Target, a beta-lactamase-inhibitor-like PepSY-like domain-containing protein from Methylomonas: MFNRKALITTLLVCLLGANAEAAEVTEVSFDALPEAVKTTARGIIDKQSISKISQVNDNSLIRFELEADKIQNDKSVVRLDLVIAANGKLMKLAREVPYYSLSYPQMQLIEKRYPGIKVTEAESVDIHFFDVVGDMAGKPVKFRLYEDGLIEDQSAP

Starting binder, a 92-residue minibinder: MSKSERMKELVEEVKEALRELLEKINESDEPGSPLSAEAKMRLRKVYRHSKAMLAFFEEFLESGDIDDEKMYEKYREDFAEQLEEMRREIKR

Predicted starting complex, target first:
């Protein structure tokens, strides 16, 4: 039996892939953000610490990327990168970290895998998504769903 | 000079450079500072990274791993490079 929904979805994805080779990135002000996004951002960072806000439109999936420079009590600074979906859900929180703040075993693993590496940047990253498992007419499917609507197929090839 | 004595000497130079960086950061917070916002943030980033490296090296000095020639040379080189980065920012 031919699945009309699967055929339509496949054609739509092919058309979108051909037409959307790069995401559209637009710098926006804090006041221009959706209220749900503002609420989430205020819960994590002070508005005054924000250095840049970008609206990202990737194949009609909208998310907001915020960069903040948070001065610490010891006078140092930590860069924060947030990704918030248009519905206000946090998708990613990244904190810049010095390489030498990693544990000694972690540093040894990196140096073994990439001999001679000079690390220029590292981040501690928290990413939120749903891992979904289901059945489609007897065929198992597995995918990741992100809060902005992105789906990544995780089924075995 | 032994590896341990040379490393202790480098540690003291980094501690002094950290003190000078902090002084420069505090000066940059005063009215009339000639430093751009970017330069101020770069000072604070270098300060954070240098503090983390110092803490690591003090632990490395107490470990048996200082006897490993490859580890010693790698980490000594990284530490010396960081010291030079701090000195560049102090002079900037």
């Amino acid at each position: 039996m031919f699945n009309r929904k699967a055929l339509i979805t496949t054609l739509l994805v092919c058309l979108l892939g051909a037409n959307a080779e790069a995401a559209e990135v637009t710098e926006v002000s804090f006041d221009a953000l959706p209220e749900a996004v503002k609420t989430t951002a205020r819960g994590i960072i002070d508005k005054q610490s924000i250095s840049k806000i970008s609206q990202v439109n990737d194949n009609s999936l909208i998310r907001f990327e915020l960069e903040a420079d948070k001065i610490q009590n010891d006078k140092s600074v930590v860069r924060l990168d947030l990704v918030i979906a248009a519905n206000g859900k946090l998708m990613k929180l990244a904190r810049e970290v010095p390489y030498y703040s990693l544990s000694y075993p972690q540093m040894q693993l990196i140096e073994k895998r990439y001999p001679g590496i000079k690390v220029t940047e590292a981040e501690s990253v928290d990413i939120h998504f749903f891992d979904v498992v289901g059945d489609m007419a007897g065929k198992p499917v597995k995918f990741r769903l992100y809060e902005d609507g992105l789906i990544e197929d995780q089924s075995a090839p | 000079m032994s590896k341990s004595e040379r490393m202790k000497e480098l540690v003291e130079e980094v501690k002094e450079a950290l003190r000078e960086l902090l002084e420069k950061i505090n000066e940059s917070d005063e009215p009339g500072s000639p430093l751009s916002a970017e330069a101020k943030m770069r000072l604070r980033k270098v300060y954070r990274h240098s503090k983390a490296m110092l803490a690591f090296f003090e632990e490395f000095l107490e470990s048996g791993d200082i006897d490993d020639e490859k580890m010693y040379e790698k980490y000594r080189e990284d530490f010396a490079e960081q010291l030079e980065e701090m000195r560049r920012e102090i002079k900037r």

The site had two parts. The target's strands and loops presented Ile71, Asp74 through Val78, Glu96 and Pro98, mainly to the binder's second helix. A helical patch, including target Tyr100, Tyr104, Met107, Gln108 and Glu111, met the end of that helix, the following loop and the third helix. All structures and outcomes here were computed, and none was checked by experiment. Each step made one or two swaps in the incumbent, the best binder up to that point.

The first step changed arginine 44 to tyrosine and histidine 49 to lysine, and predicted affinity was far lower. Binder Arg44 had lain against target Ile71, Ser76 and Val77 and hydrogen-bonded to the Lys75 backbone, while binder His49 had hydrogen-bonded to target Glu96. The variant could not be placed reliably, and either loss may have mattered.

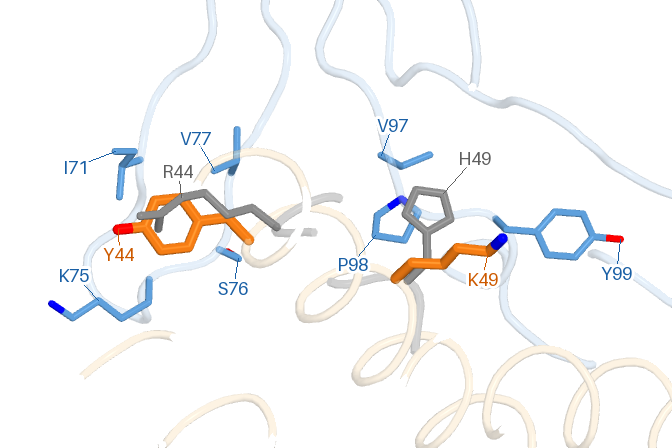
Arginine 44 to tyrosine and histidine 49 to lysine near target Ile71, Ser76 and Pro98, with old side chains gray, new ones orange and target residues blue. Here and below, any dashes link polar atoms that lie close in one sampled model; the description keeps to bonds found in a majority of the models.

Pairing arginine 44 to tyrosine with lysine 74 to alanine also gave much lower predicted affinity. Again no dependable binding mode emerged. Binder Lys74 had only grazed the target, so suspicion fell on the shared swap: a rigid ring may not reproduce arginine's reach and backbone hydrogen bond.

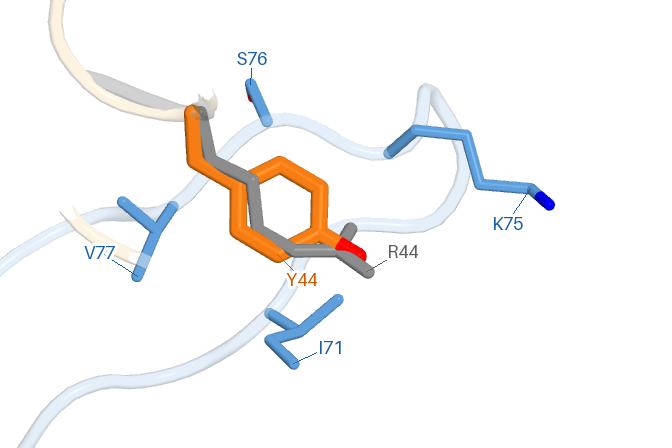
Arginine 44 to tyrosine, overlaid on the earlier pose, with target Ile71, Lys75, Ser76 and Val77.

With tyrosine 47 to tryptophan, predicted affinity was lower. The tyrosine, in the second helix, had rested on target Ser76. Tryptophan kept that contact, reached target Lys75 and hydrogen-bonded to the Asp74 backbone, so the contacts did not explain the decline.

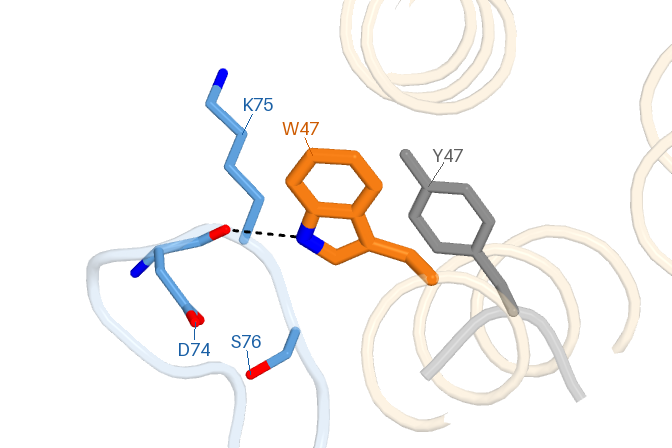
Tyrosine 47 to tryptophan beside target Asp74, Lys75 and Ser76.

Alanine 52 to leucine, together with lysine 74 to glycine, lowered predicted affinity. Leucine added target Ser101 to alanine's Pro98 contact, but binder Arg48 and His49 lost their salt bridge and hydrogen bond to target Glu96. Extra bulk may have shifted the second helix, or glycine may have loosened the third.

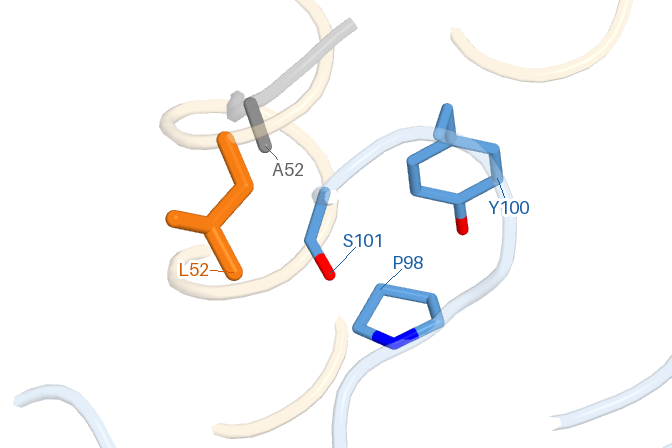
Alanine 52 to leucine near target Pro98, Tyr100 and Ser101.

Predicted affinity was also lower for methionine 53 to glutamine with aspartate 78 to serine. Both original side chains had leaned on target Tyr100. Glutamine still did, while serine retained only the hydrogen bond. The same two links to target Glu96 disappeared, suggesting that changes around Tyr100 carried across the site.

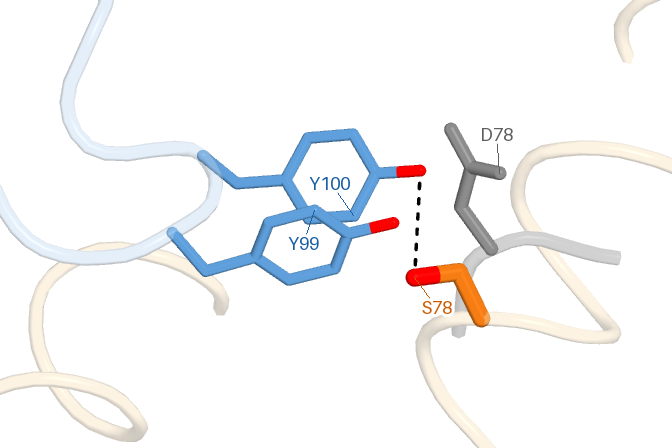
Aspartate 78 to serine beside target Tyr99 and Tyr100.

Changing arginine 48 to tryptophan left predicted affinity far lower. This second-helix arginine had bound target Glu96 through both a salt bridge and a backbone hydrogen bond. The neutral ring spread over the strands but made neither, and binder His49 also let go of Glu96. A new salt bridge from binder Lys45 apparently could not compensate.

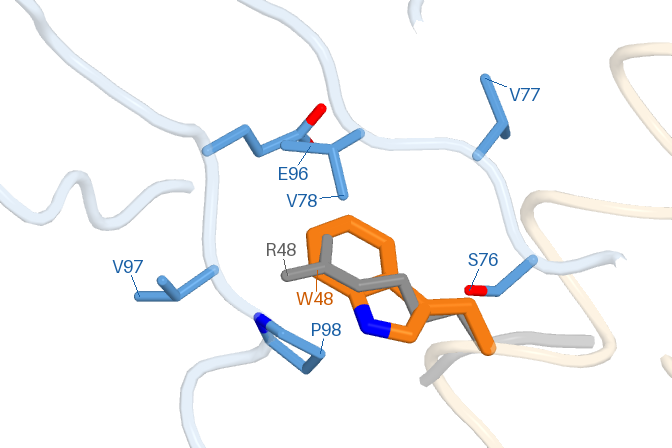
Arginine 48 to tryptophan among target Ser76, Val78, Glu96 and Pro98.

Arginine 44 to asparagine with methionine 53 to aspartate brought a large drop in predicted affinity. No trustworthy complex was obtained. Asparagine was probably too short to span the target's strands, and aspartate put a charge where methionine had met target Tyr100; their effects could not be separated.

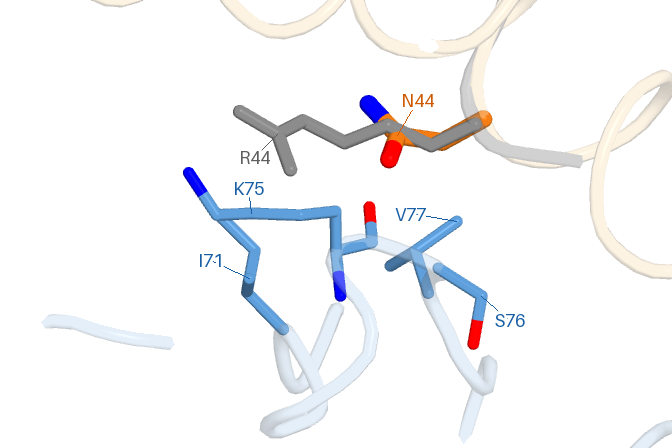
Arginine 44 to asparagine, superimposed on the earlier pose, with target Ile71, Lys75, Ser76 and Val77.

With tyrosine 47 to leucine, predicted affinity was higher, and this variant became the incumbent. Leucine touched target Lys75 as well as Ser76. Since tryptophan had reached both too, the advantage probably lay in a compact, helix-friendly side chain fitting better than a ring.

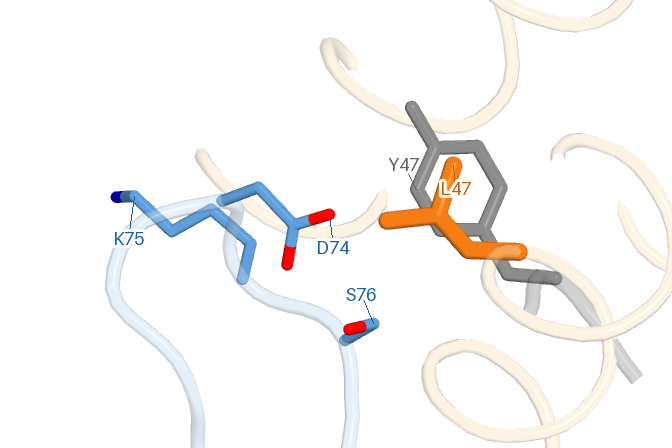
Tyrosine 47 to leucine beside target Asp74, Lys75 and Ser76.

Serine 63 to phenylalanine and aspartate 65 to phenylalanine raised predicted affinity, and both were carried forward. In the binder's loop, Phe65 gave up aspartate's hydrogen bond to target Tyr104 but stayed against the ring, joined by binder Ile66. Binder Met71 gained contacts with target Gln108 and Glu111. A more hydrophobic cover for Tyr104 plausibly helped, though Phe63, without a lasting target contact, could have contributed indirectly.

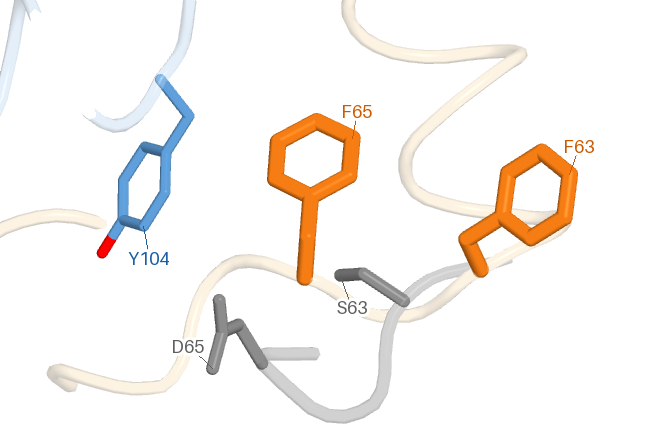
Aspartate 65 to phenylalanine and serine 63 to phenylalanine, with target Tyr104.

Glutamate 59 to glutamine left predicted affinity essentially unchanged, and the incumbent stayed. Neither side chain engaged the target consistently from this second-helix position, which may be why removing the charge mattered little.

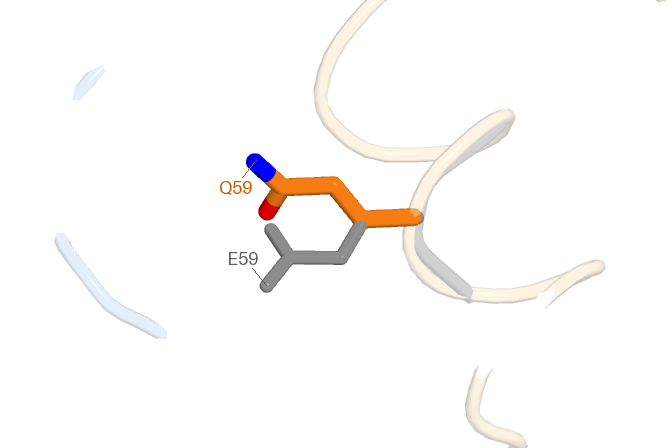
Glutamate 59 to glutamine, with no target residue near enough to draw.

Predicted affinity was lower after leucine 47 to methionine and methionine 71 to tyrosine. Binder Met47 kept leucine's partners. In the third helix, however, Tyr71 retained only target Gln108, losing Tyr104 and Glu111, and binder Ile66 left Tyr104. The ring may have fitted poorly, although neither swap was tried alone.

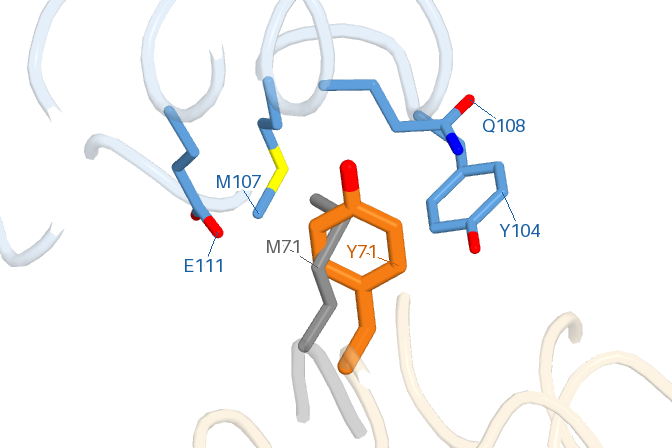
Methionine 71 to tyrosine near target Tyr104, Gln108 and Glu111.

Alanine 52 to lysine plus tyrosine 75 to histidine likewise lowered predicted affinity. Lysine touched target Pro98 and Ser101. Binder Tyr75 had spanned target Tyr100, Tyr104 and Met107, whereas the smaller histidine reached only Tyr100, albeit with a hydrogen bond. Binder Phe65 and Met71 also lost Tyr104, so thinner packing there was a plausible cause.

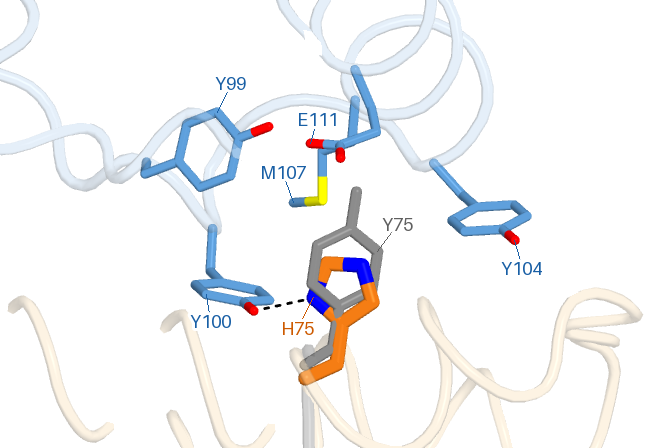
Tyrosine 75 to histidine near target Tyr100, Tyr104 and Met107.

Combining glutamate 59 to glutamine with methionine 71 to lysine gave higher predicted affinity and a new incumbent. Lysine left target Tyr104 but formed a salt bridge with Glu111, replacing one from binder Lys74, and hydrogen-bonded to target Gln108. Binder Tyr75 gained hydrogen bonds to both. As the glutamine alone had made no clear difference, the lysine, well matched to this polar spot, probably supplied the gain.

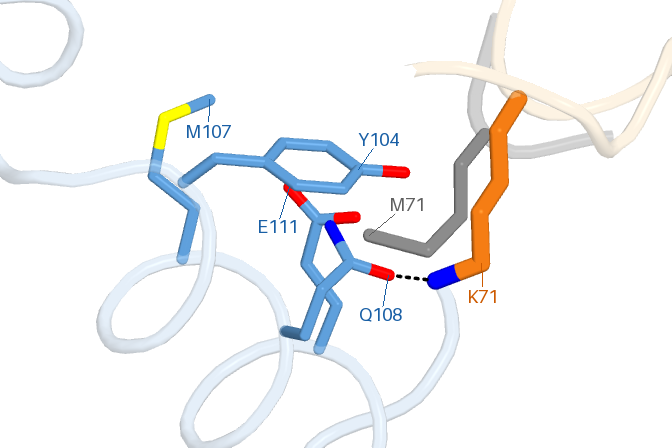
Methionine 71 to lysine near target Tyr104, Gln108 and Glu111.

For alanine 52 to methionine with phenylalanine 56 to methionine, predicted affinity was much lower. Binder Met52 kept alanine's partners. Phe56, in the second helix, had bridged target Tyr100, Tyr104 and Met107; its replacement missed Tyr104, as did binder Phe65 and Ile66 afterwards. The ring may have organized this cluster, though crowding at position 52 remained possible.

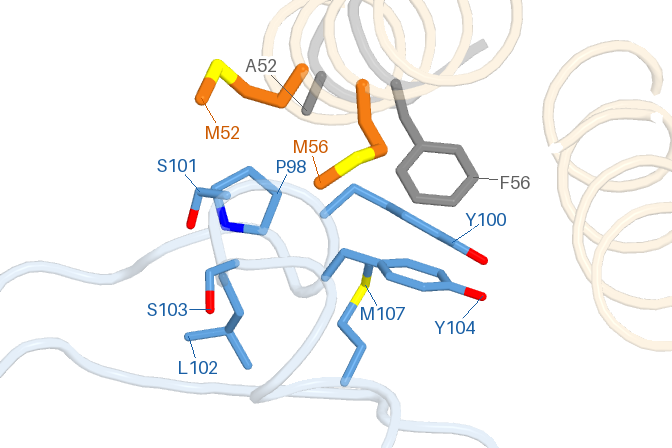
Phenylalanine 56 to methionine and alanine 52 to methionine, with target Pro98, Tyr100, Tyr104 and Met107.

Aspartate 78 to phenylalanine sent predicted affinity sharply lower. From the third helix, the aspartate had hydrogen-bonded to target Tyr100 and formed a salt bridge with target Lys118. Phenylalanine still touched Tyr100 but could make neither bond, suggesting that this position needed a carboxylate more than hydrophobic surface.

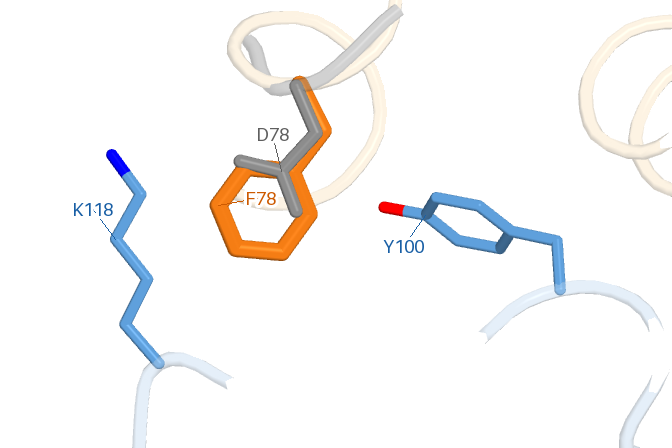
Aspartate 78 to phenylalanine with target Tyr100 and Lys118.

Alanine 52 to lysine with phenylalanine 56 to aspartate yielded far lower predicted affinity. The complex could not be modelled with confidence. Aspartate put a charge where a ring had covered the target's tyrosines and Met107, likely a costly exchange, and lysine added bulk near target Pro98.

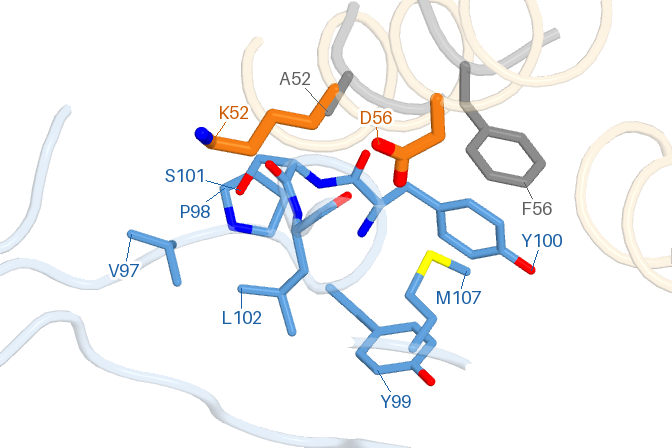
Phenylalanine 56 to aspartate and alanine 52 to lysine, overlaid on the earlier pose, with target Pro98, Tyr100 and Met107.

Predicted affinity was lower with isoleucine 66 to methionine. The loop's isoleucine had rested on target Tyr104, while methionine found no stable partner on the target. The branched, less flexible side chain presumably held that contact better.

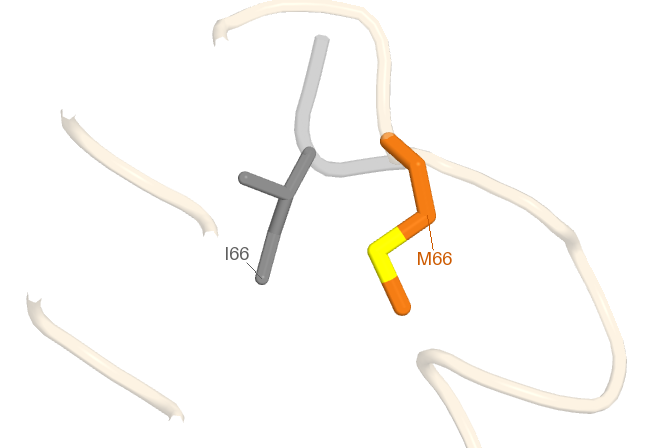
Isoleucine 66 to methionine, with the old binder overlaid on the new pose and no target residue near enough to draw.

The best design carried five swaps: tyrosine 47 to leucine, glutamate 59 to glutamine, serine 63 to phenylalanine, aspartate 65 to phenylalanine and methionine 71 to lysine. Its modelled interface was confident, and its predicted affinity was far higher than the starting binder's.

Final binder: MSKSERMKELVEEVKEALRELLEKINESDEPGSPLSAEAKMRLRKVLRHSKAMLAFFEQFLEFGFIDDEKKYEKYREDFAEQLEEMRREIKR

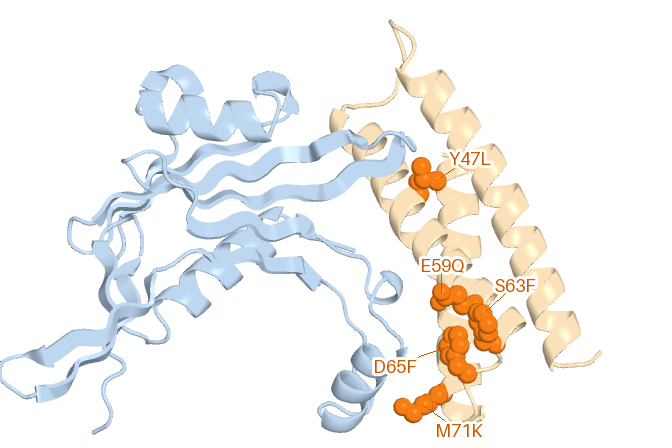
The whole final complex, with the target pale blue, the binder pale orange and side chains that differ from the start as orange spheres.

On the target's strands, the predictions favored long, hydrogen-bonding side chains: binder Arg44 at the target Lys75 backbone, and binder Arg48, supported by His49, at target Glu96. Compact leucine suited binder position 47. Around target Tyr100, Tyr104 and Met107, they favored hydrophobic and aromatic cover from binder Met53, Phe56, Phe65, Ile66 and Tyr75. Complementary charges bordered that patch, with binder Lys71 facing target Glu111 and binder Asp78 facing target Lys118.

The predictions argued against aromatic rings at binder positions 47, 48 and 78. Replacing Arg44, enlarging Ala52 and shrinking Phe56 or Tyr75 also looked unfavorable, though that evidence came only from paired swaps. Preserving the polar anchors appeared to matter more than touching additional target residues.